# Designing a minibinder for a Parashewanella SMI1/KNR4 family protein

The target is an SMI1/KNR4 family protein from Parashewanella.

Target sequence: MNEIIEQLQEANQATAFPLELPTFEQLVEVEEQILIPLPKSLKTYLLEASDVIFGHLEPVTAADTYAHTYLPEVTSYAWSVGMPREYIAVCQQGEDFYCIDQSGQILLWKDGRLASKSWETLWHWIDEVWLKN

Starting binder sequence: SERQRKLKEFFEIKPDIKIFLRDAKRAGGAAEFIEAIKDAIDAARAFIRANLAGASDEELERLEREFDEAMERLEEALEREIARRARQ

The two are predicted to dock like this:
Amino acid sequence: MNEIIEQLQEANQATAFPLELPTFEQLVEVEEQILIPLPKSLKTYLLEASDVIFGHLEPVTAADTYAHTYLPEVTSYAWSVGMPREYIAVCQQGEDFYCIDQSGQILLWKDGRLASKSWETLWHWIDEVWLKN
Amino acid sequence: SERQRKLKEFFEIKPDIKIFLRDAKRAGGAAEFIEAIKDAIDAARAFIRANLAGASDEELERLEREFDEAMERLEEALEREIARRARQ
Repeated sequence: MNEIIEQLQEANQATAFPLELPTFEQLVEVEEQILIPLPKSLKTYLLEASDVIFGHLEPVTAADTYAHTYLPEVTSYAWSVGMPREYIAVCQQGEDFYCIDQSGQILLWKDGRLASKSWETLWHWIDEVWLKN
Repeated sequence: SERQRKLKEFFEIKPDIKIFLRDAKRAGGAAEFIEAIKDAIDAARAFIRANLAGASDEELERLEREFDEAMERLEEALEREIARRARQ
């Protein structure tokens, strides 16, 4: 957990215009919009490393309602195209979504269904997918 | 359905406008230009929220017109921004 956060911070490609980390209050606003709680790992990522830019994937953020990665709106779109309401979007890739369940497992919503591939935790997904491209 | 097709279009265009906002901020865009972009995002958001809430066709048509008007104002603001940068 802390090791992956450190790796993200070291890998960060932000330059003149860095992203911002959300406040606790902004995470409360996120939970109020989606009406389900954020899993602990997702809260930790949002609070500590969601200002990181790396590679081609752009995981969700919570600090700026005008960001295209703003978690409630990415999640709302995923729900509108059929992703079940118990999942929260972690990262959109085209018309597909990496998502997280309440146990902290990461799944892939692809072609209108859950793909068979999964990651046991957000940290496994960050290490194996985001930091590997 | 037409209602679902429009919803998808707005879900797709809103992130594009948000990326445009990011780029405009990074380029040092004037405040009035930045506000025009935000107004278009707000109008797209309003359409999406109303559509998801089951608003009438009449209300959705009104919100779509408001989005179109916000986009026209954005286009005009972009022309002024281009002129402003040409003076620099």

All structures and binding outcomes here are computed predictions, and none has been measured.

## 1. p.Lys18Val

How does p.Lys18Val rate against the reference, the best binder so far and initially the starting design?

Prediction: Most likely very harmful. Lys18, in the binder's first helix, hydrogen-bonds to the backbone of target Thr65 and Ala67, lies against Tyr66, Ala67 and His68, and forms a salt bridge with Glu73. Valine retains only the Ala67 and His68 contacts, and binder Arg22 also loses its bridge to target Glu58. Lysine's reach and charged tip probably both matter.

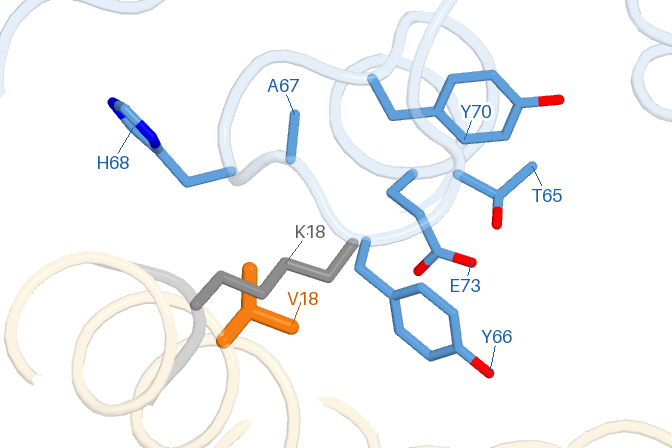
p.Lys18Val, with the old side chain gray, the new one orange and target residues, including Thr65, Ala67 and Glu73, blue. These views use one predicted model apiece and draw its polar contacts as dashes; only those that persist from model to model count as bonds in the text.

## 2. p.Leu52Gln

What happens to binding when the binder carries p.Leu52Gln?

Prediction: It probably deteriorates sharply. Both side chains at this second-helix position only graze target Ser76, so the contacts do not explain the loss.

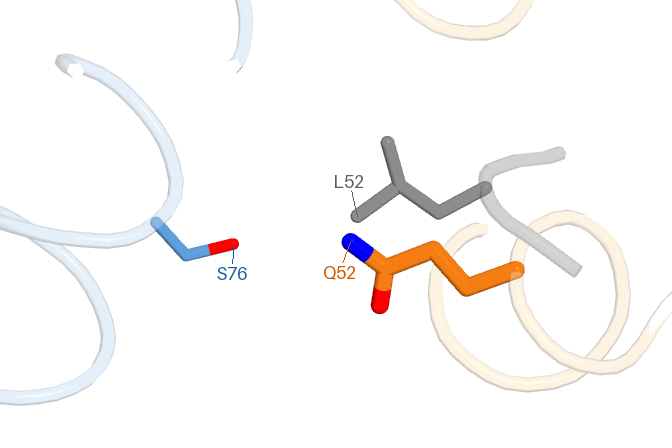
p.Leu52Gln beside target Ser76.

## 3. p.Lys18Arg

Is p.Lys18Arg an improvement on the reference?

Prediction: No, a large step backward. The mutant has no reliable modelled placement on the target. Arginine keeps the positive charge, but its broad, flat tip may not fit where lysine's compact amine meets the target backbone and Glu73.

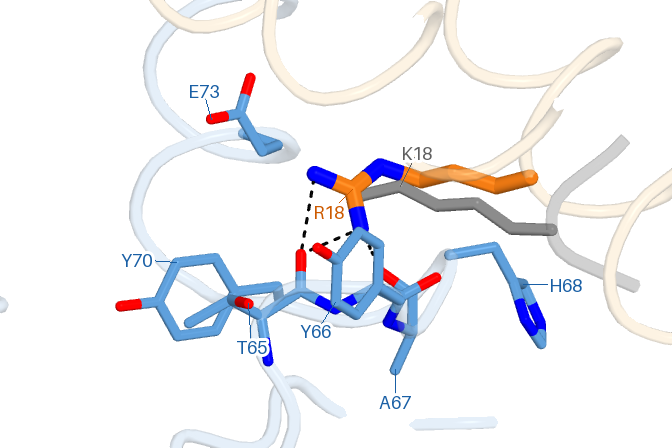
p.Lys18Arg with target Thr65, Ala67 and Glu73.

## 4. p.Leu21His

What does p.Leu21His do to affinity?

Prediction: It leaves it about unchanged. Histidine rests against target Tyr66 just as leucine does, suggesting that this first-helix site tolerates a more polar ring.

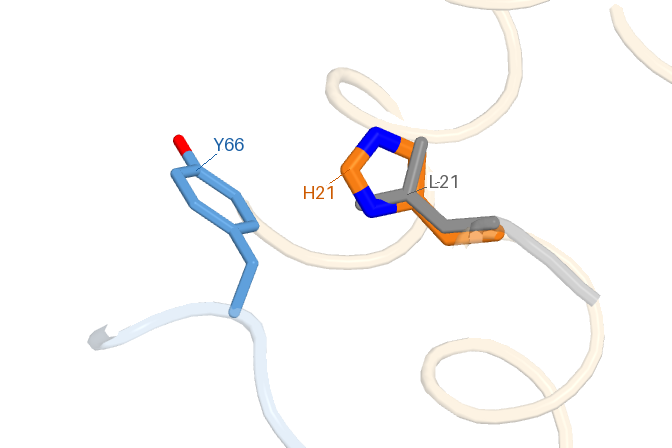
p.Leu21His beside target Tyr66.

## 5. p.Arg26Met

Does p.Arg26Met make the binder stickier?

Prediction: No, about equally sticky. Methionine preserves this first-helix contact with target Phe17, and binder Lys25 now leans on that ring too. A long, flexible chain seems sufficient, charged or not.

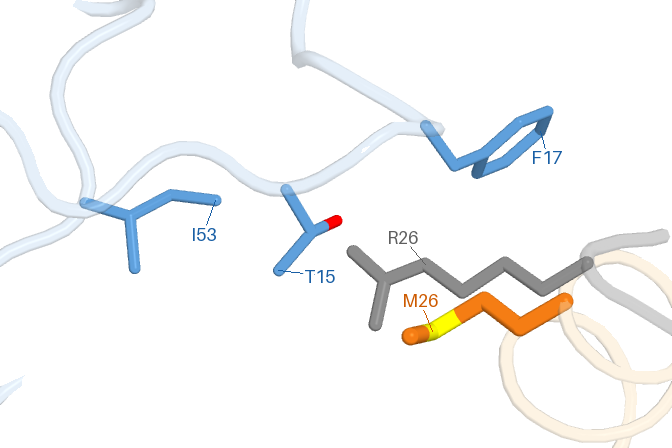
p.Arg26Met with target Thr15, Phe17 and Ile53.

## 6. p.Ile41Phe

Does p.Ile41Phe disrupt or promote association?

Prediction: Association is severely disrupted. Ile41, in the binder's second helix, sits against target Tyr66, whereas the mutant yields no trustworthy bound arrangement. The larger ring may crowd the space that receives the tyrosine.

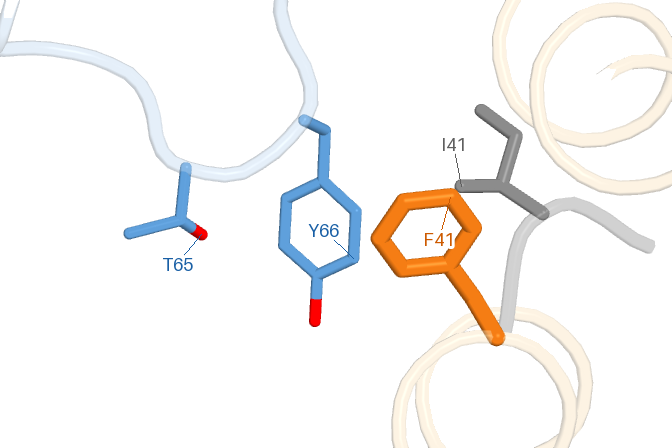
p.Ile41Phe with target Thr65 and Tyr66.

## 7. p.Lys25Glu

How does p.Lys25Glu rate as a modification?

Prediction: Most likely beneficial, and this mutant becomes the reference. Lys25, in the binder's first helix, only brushes target Phe17 and Asp64, and glutamate makes no lasting contact with the target. The contacts leave the gain unexplained.

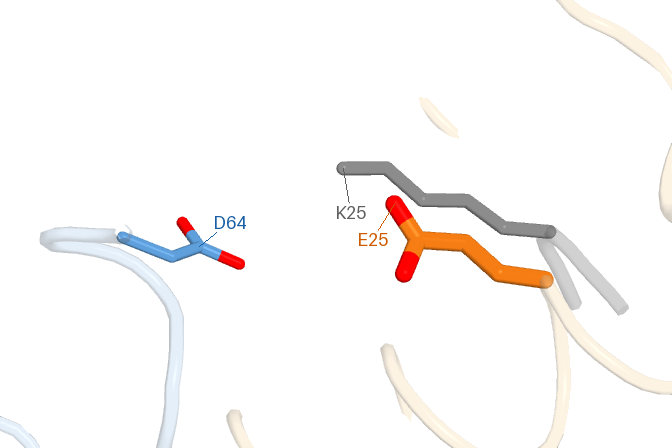
p.Lys25Glu near target Asp64.

## 8. p.Lys18Leu

What happens to binding with p.Lys18Leu?

Prediction: It probably falls steeply. Leucine still meets target Tyr66 and His68 but cannot form the backbone hydrogen bonds or the Glu73 salt bridge. A new contact between binder Arg22 and target His68 apparently cannot compensate.

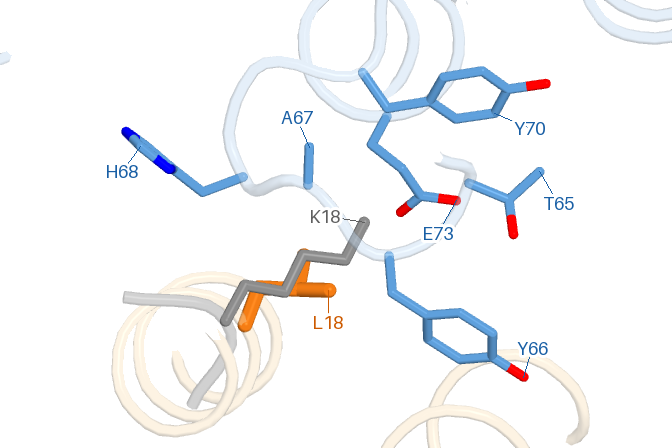
p.Lys18Leu with target Tyr66, His68 and Glu73.

## 9. p.Leu52Tyr

Does p.Leu52Tyr improve on the reference?

Prediction: No, it is a major setback. The faint contact with target Ser76 disappears, while binder Glu12 settles against target Tyr77. Neither explains so large a loss. Since glutamine also fares badly, leucine may support the binder's own fold.

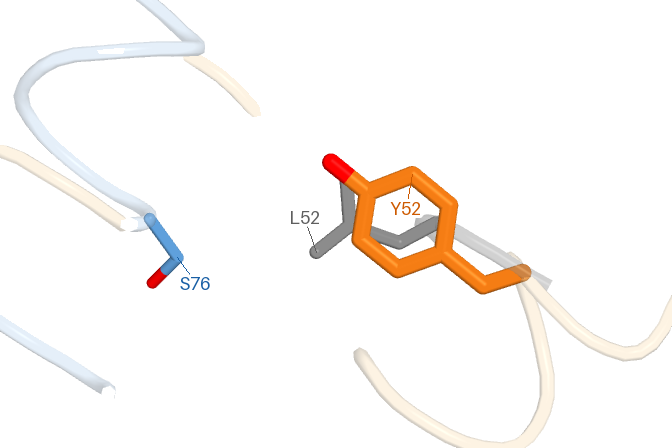
p.Leu52Tyr near target Ser76.

## 10. p.Pro15Arg

What effect does p.Pro15Arg have on affinity?

Prediction: It raises it, and the reference now carries this replacement alongside Glu25. Proline skims target His68, while arginine lightly reaches both His68 and Gln92. These contacts are slight, so the benefit may come from removing a proline, a poor helix former, from the binder's first helix.

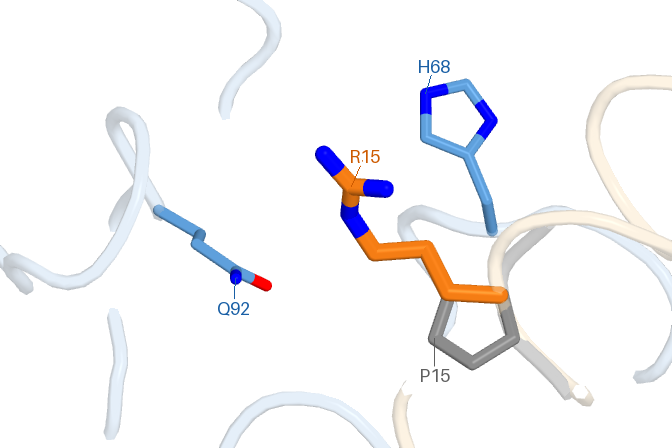
p.Pro15Arg with target His68 and Gln92.

## 11. p.Lys18Asp

Is the binder stickier with p.Lys18Asp?

Prediction: No, less sticky. Aspartate keeps contact with target Ala67 and His68 but loses Tyr66 and the backbone hydrogen bonds. It also puts a negative charge near Glu73, probably turning attraction into repulsion.

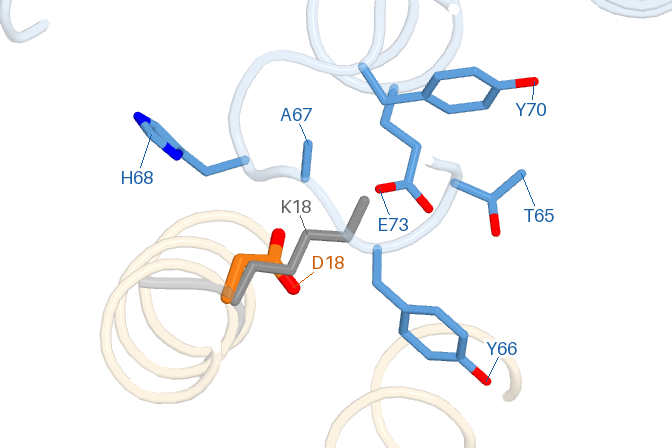
p.Lys18Asp with target Ala67, His68 and Glu73.

## 12. p.Phe11Ala

Does p.Phe11Ala disrupt or promote association?

Prediction: Association is disrupted. From the binder's first helix, Phe11 covers Ser76, Tyr77 and Ser80 on a target helix. Alanine reaches only Tyr77, so the lost surface coverage is the likely cost.

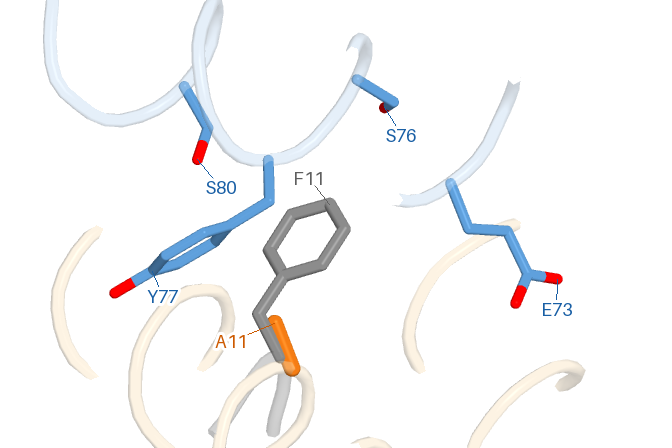
p.Phe11Ala with target Ser76, Tyr77 and Ser80.

## 13. p.Glu12Asn

How would you rate p.Glu12Asn?

Prediction: Most likely neutral. In the reference, this first-helix glutamate hydrogen-bonds to target Tyr77, which the shorter asparagine hardly reaches. That bond appears dispensable.

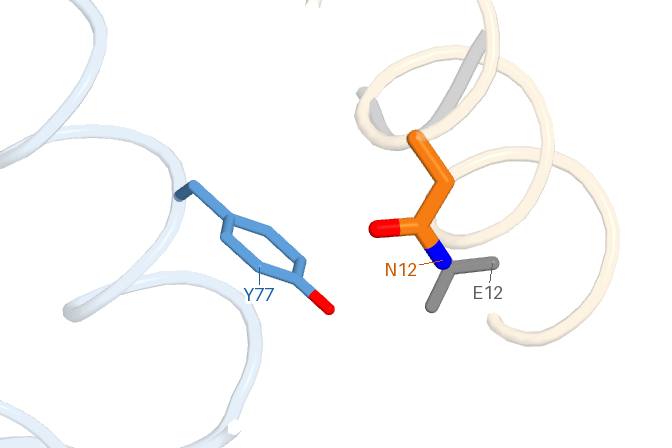
p.Glu12Asn beside target Tyr77.

## 14. p.Lys8Asn

What becomes of binding with p.Lys8Asn?

Prediction: It probably stays level. Lysine, early in the binder's first helix, grazes target Tyr77, and asparagine sits more fully against it. Binder Glu12 and Arg15 also nestle against target Tyr77 and Gln92, respectively. Added contact evidently need not bring a gain.

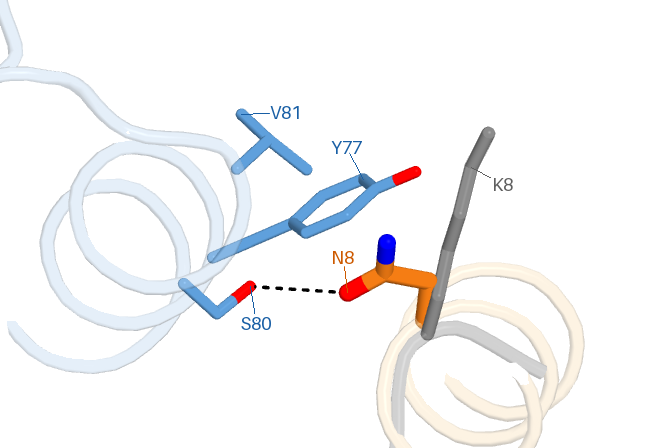
p.Lys8Asn with target Tyr77, Ser80 and Val81.

## 15. p.Lys18Ile

Is p.Lys18Ile an advance on the reference?

Prediction: No, a long step back. Isoleucine touches target His68 and Glu73 without lysine's hydrogen bonds or salt bridge, probably the main loss.

Other binder contacts shift too. Arg15 meets target Tyr77 as Glu12 loses its hydrogen bond there, and Arg22 gains contact with target His68 as Arg26 takes over its bridge to Glu58.

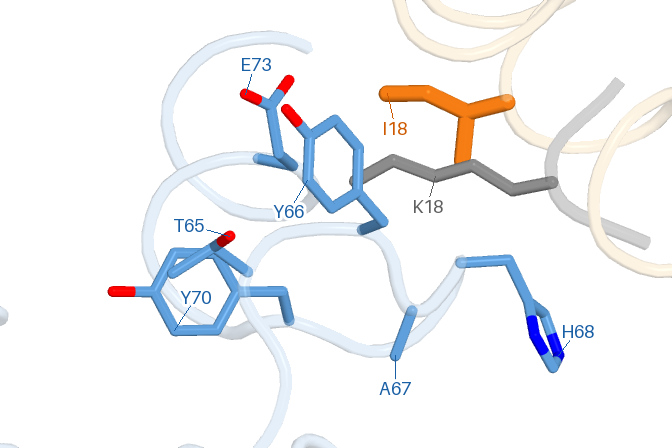
p.Lys18Ile with target Thr65, His68 and Glu73.

## 16. p.Arg45Tyr

What does p.Arg45Tyr do to affinity?

Prediction: It lowers it. From the binder's second helix, Arg45 hydrogen-bonds to the backbone of target Thr65 and pairs with Glu73. Tyrosine merely rests against Glu73, suggesting that bulk cannot substitute for these polar links.

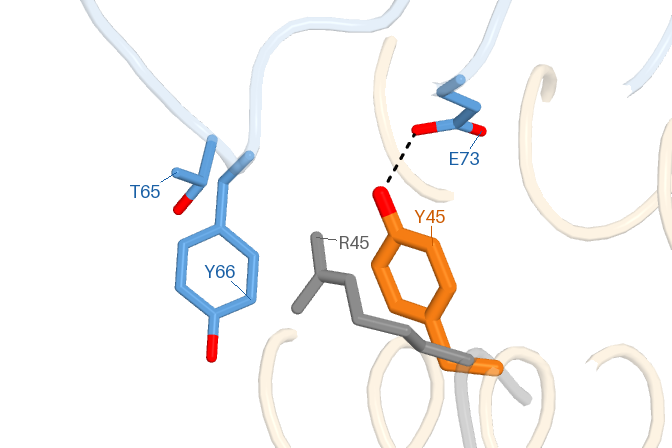
p.Arg45Tyr with target Thr65, Tyr66 and Glu73.

## 17. p.Lys38Arg

Does p.Lys38Arg make for a stickier binder?

Prediction: No, it is about as sticky. Both long, positive side chains lie against target Tyr66 from the binder's second helix and seem interchangeable here.

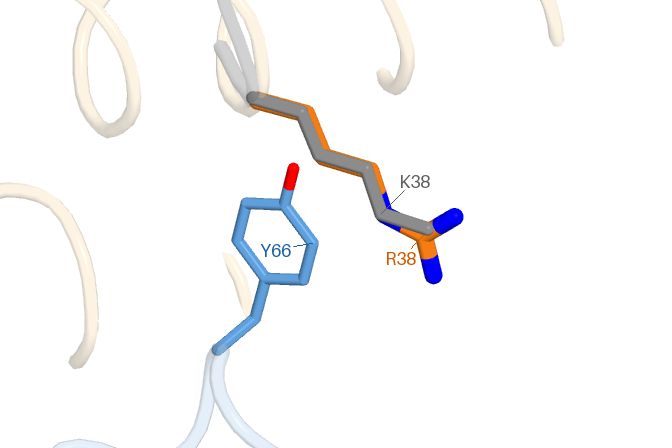
p.Lys38Arg beside target Tyr66.

## 18. p.Arg22Lys

Does p.Arg22Lys disrupt or promote association?

Prediction: Association is disrupted. Arg22, in the binder's first helix, forms a salt bridge with target Glu58, whereas lysine only brushes Glu58 and His68. Arginine's greater reach and forked tip probably sustain the pairing.

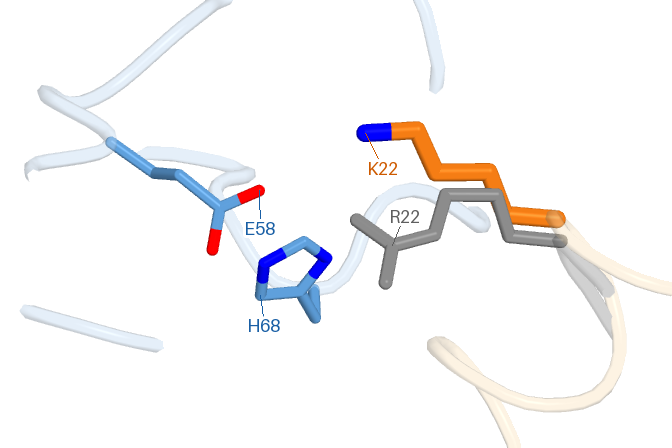
p.Arg22Lys with target Glu58 and His68.

## What this target wants from a binder

The best design overall is p.Pro15Arg/p.Lys25Glu. It has a confidently modelled interface and is predicted to bind better than the starting design.

Final binder sequence: SERQRKLKEFFEIKRDIKIFLRDAERAGGAAEFIEAIKDAIDAARAFIRANLAGASDEELERLEREFDEAMERLEEALEREIARRARQ

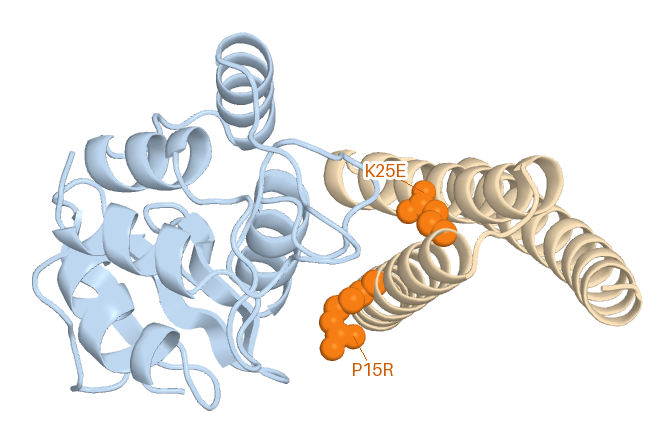
The final complex, with the target pale blue, the binder pale orange and the side chains from p.Pro15Arg/p.Lys25Glu as orange spheres.

The predictions favor positive side chains matched to the target's acidic residues and exposed loop backbone. Binder position 18 calls for lysine, which links target Thr65, Ala67 and Glu73 and outperforms valine, leucine, isoleucine, aspartate and even arginine. Arginine is preferred at binder position 45, facing Thr65 and Glu73, and at 22, facing Glu58. Binder Lys14 also pairs with Glu73, though it is untested.

Target Tyr66 is surrounded by binder Lys18, Leu21, Lys38, Ile41 and the hydrogen-bonding Asp42. Here the predictions favor isoleucine over a bulky ring at 41, while accepting histidine at 21 and arginine at 38. They also favor the large ring of binder Phe11 against the target helix bearing Tyr77. Binder positions 8, 12 and 26 tolerate the replacements tried.

At the margins, the predictions favor binder Arg15, Glu25 and Leu52, although none makes much contact with the target. The changes they argue against are shrinking Phe11, enlarging Ile41, putting glutamine or tyrosine at 52, and assuming that lysine and arginine can always stand in for each other.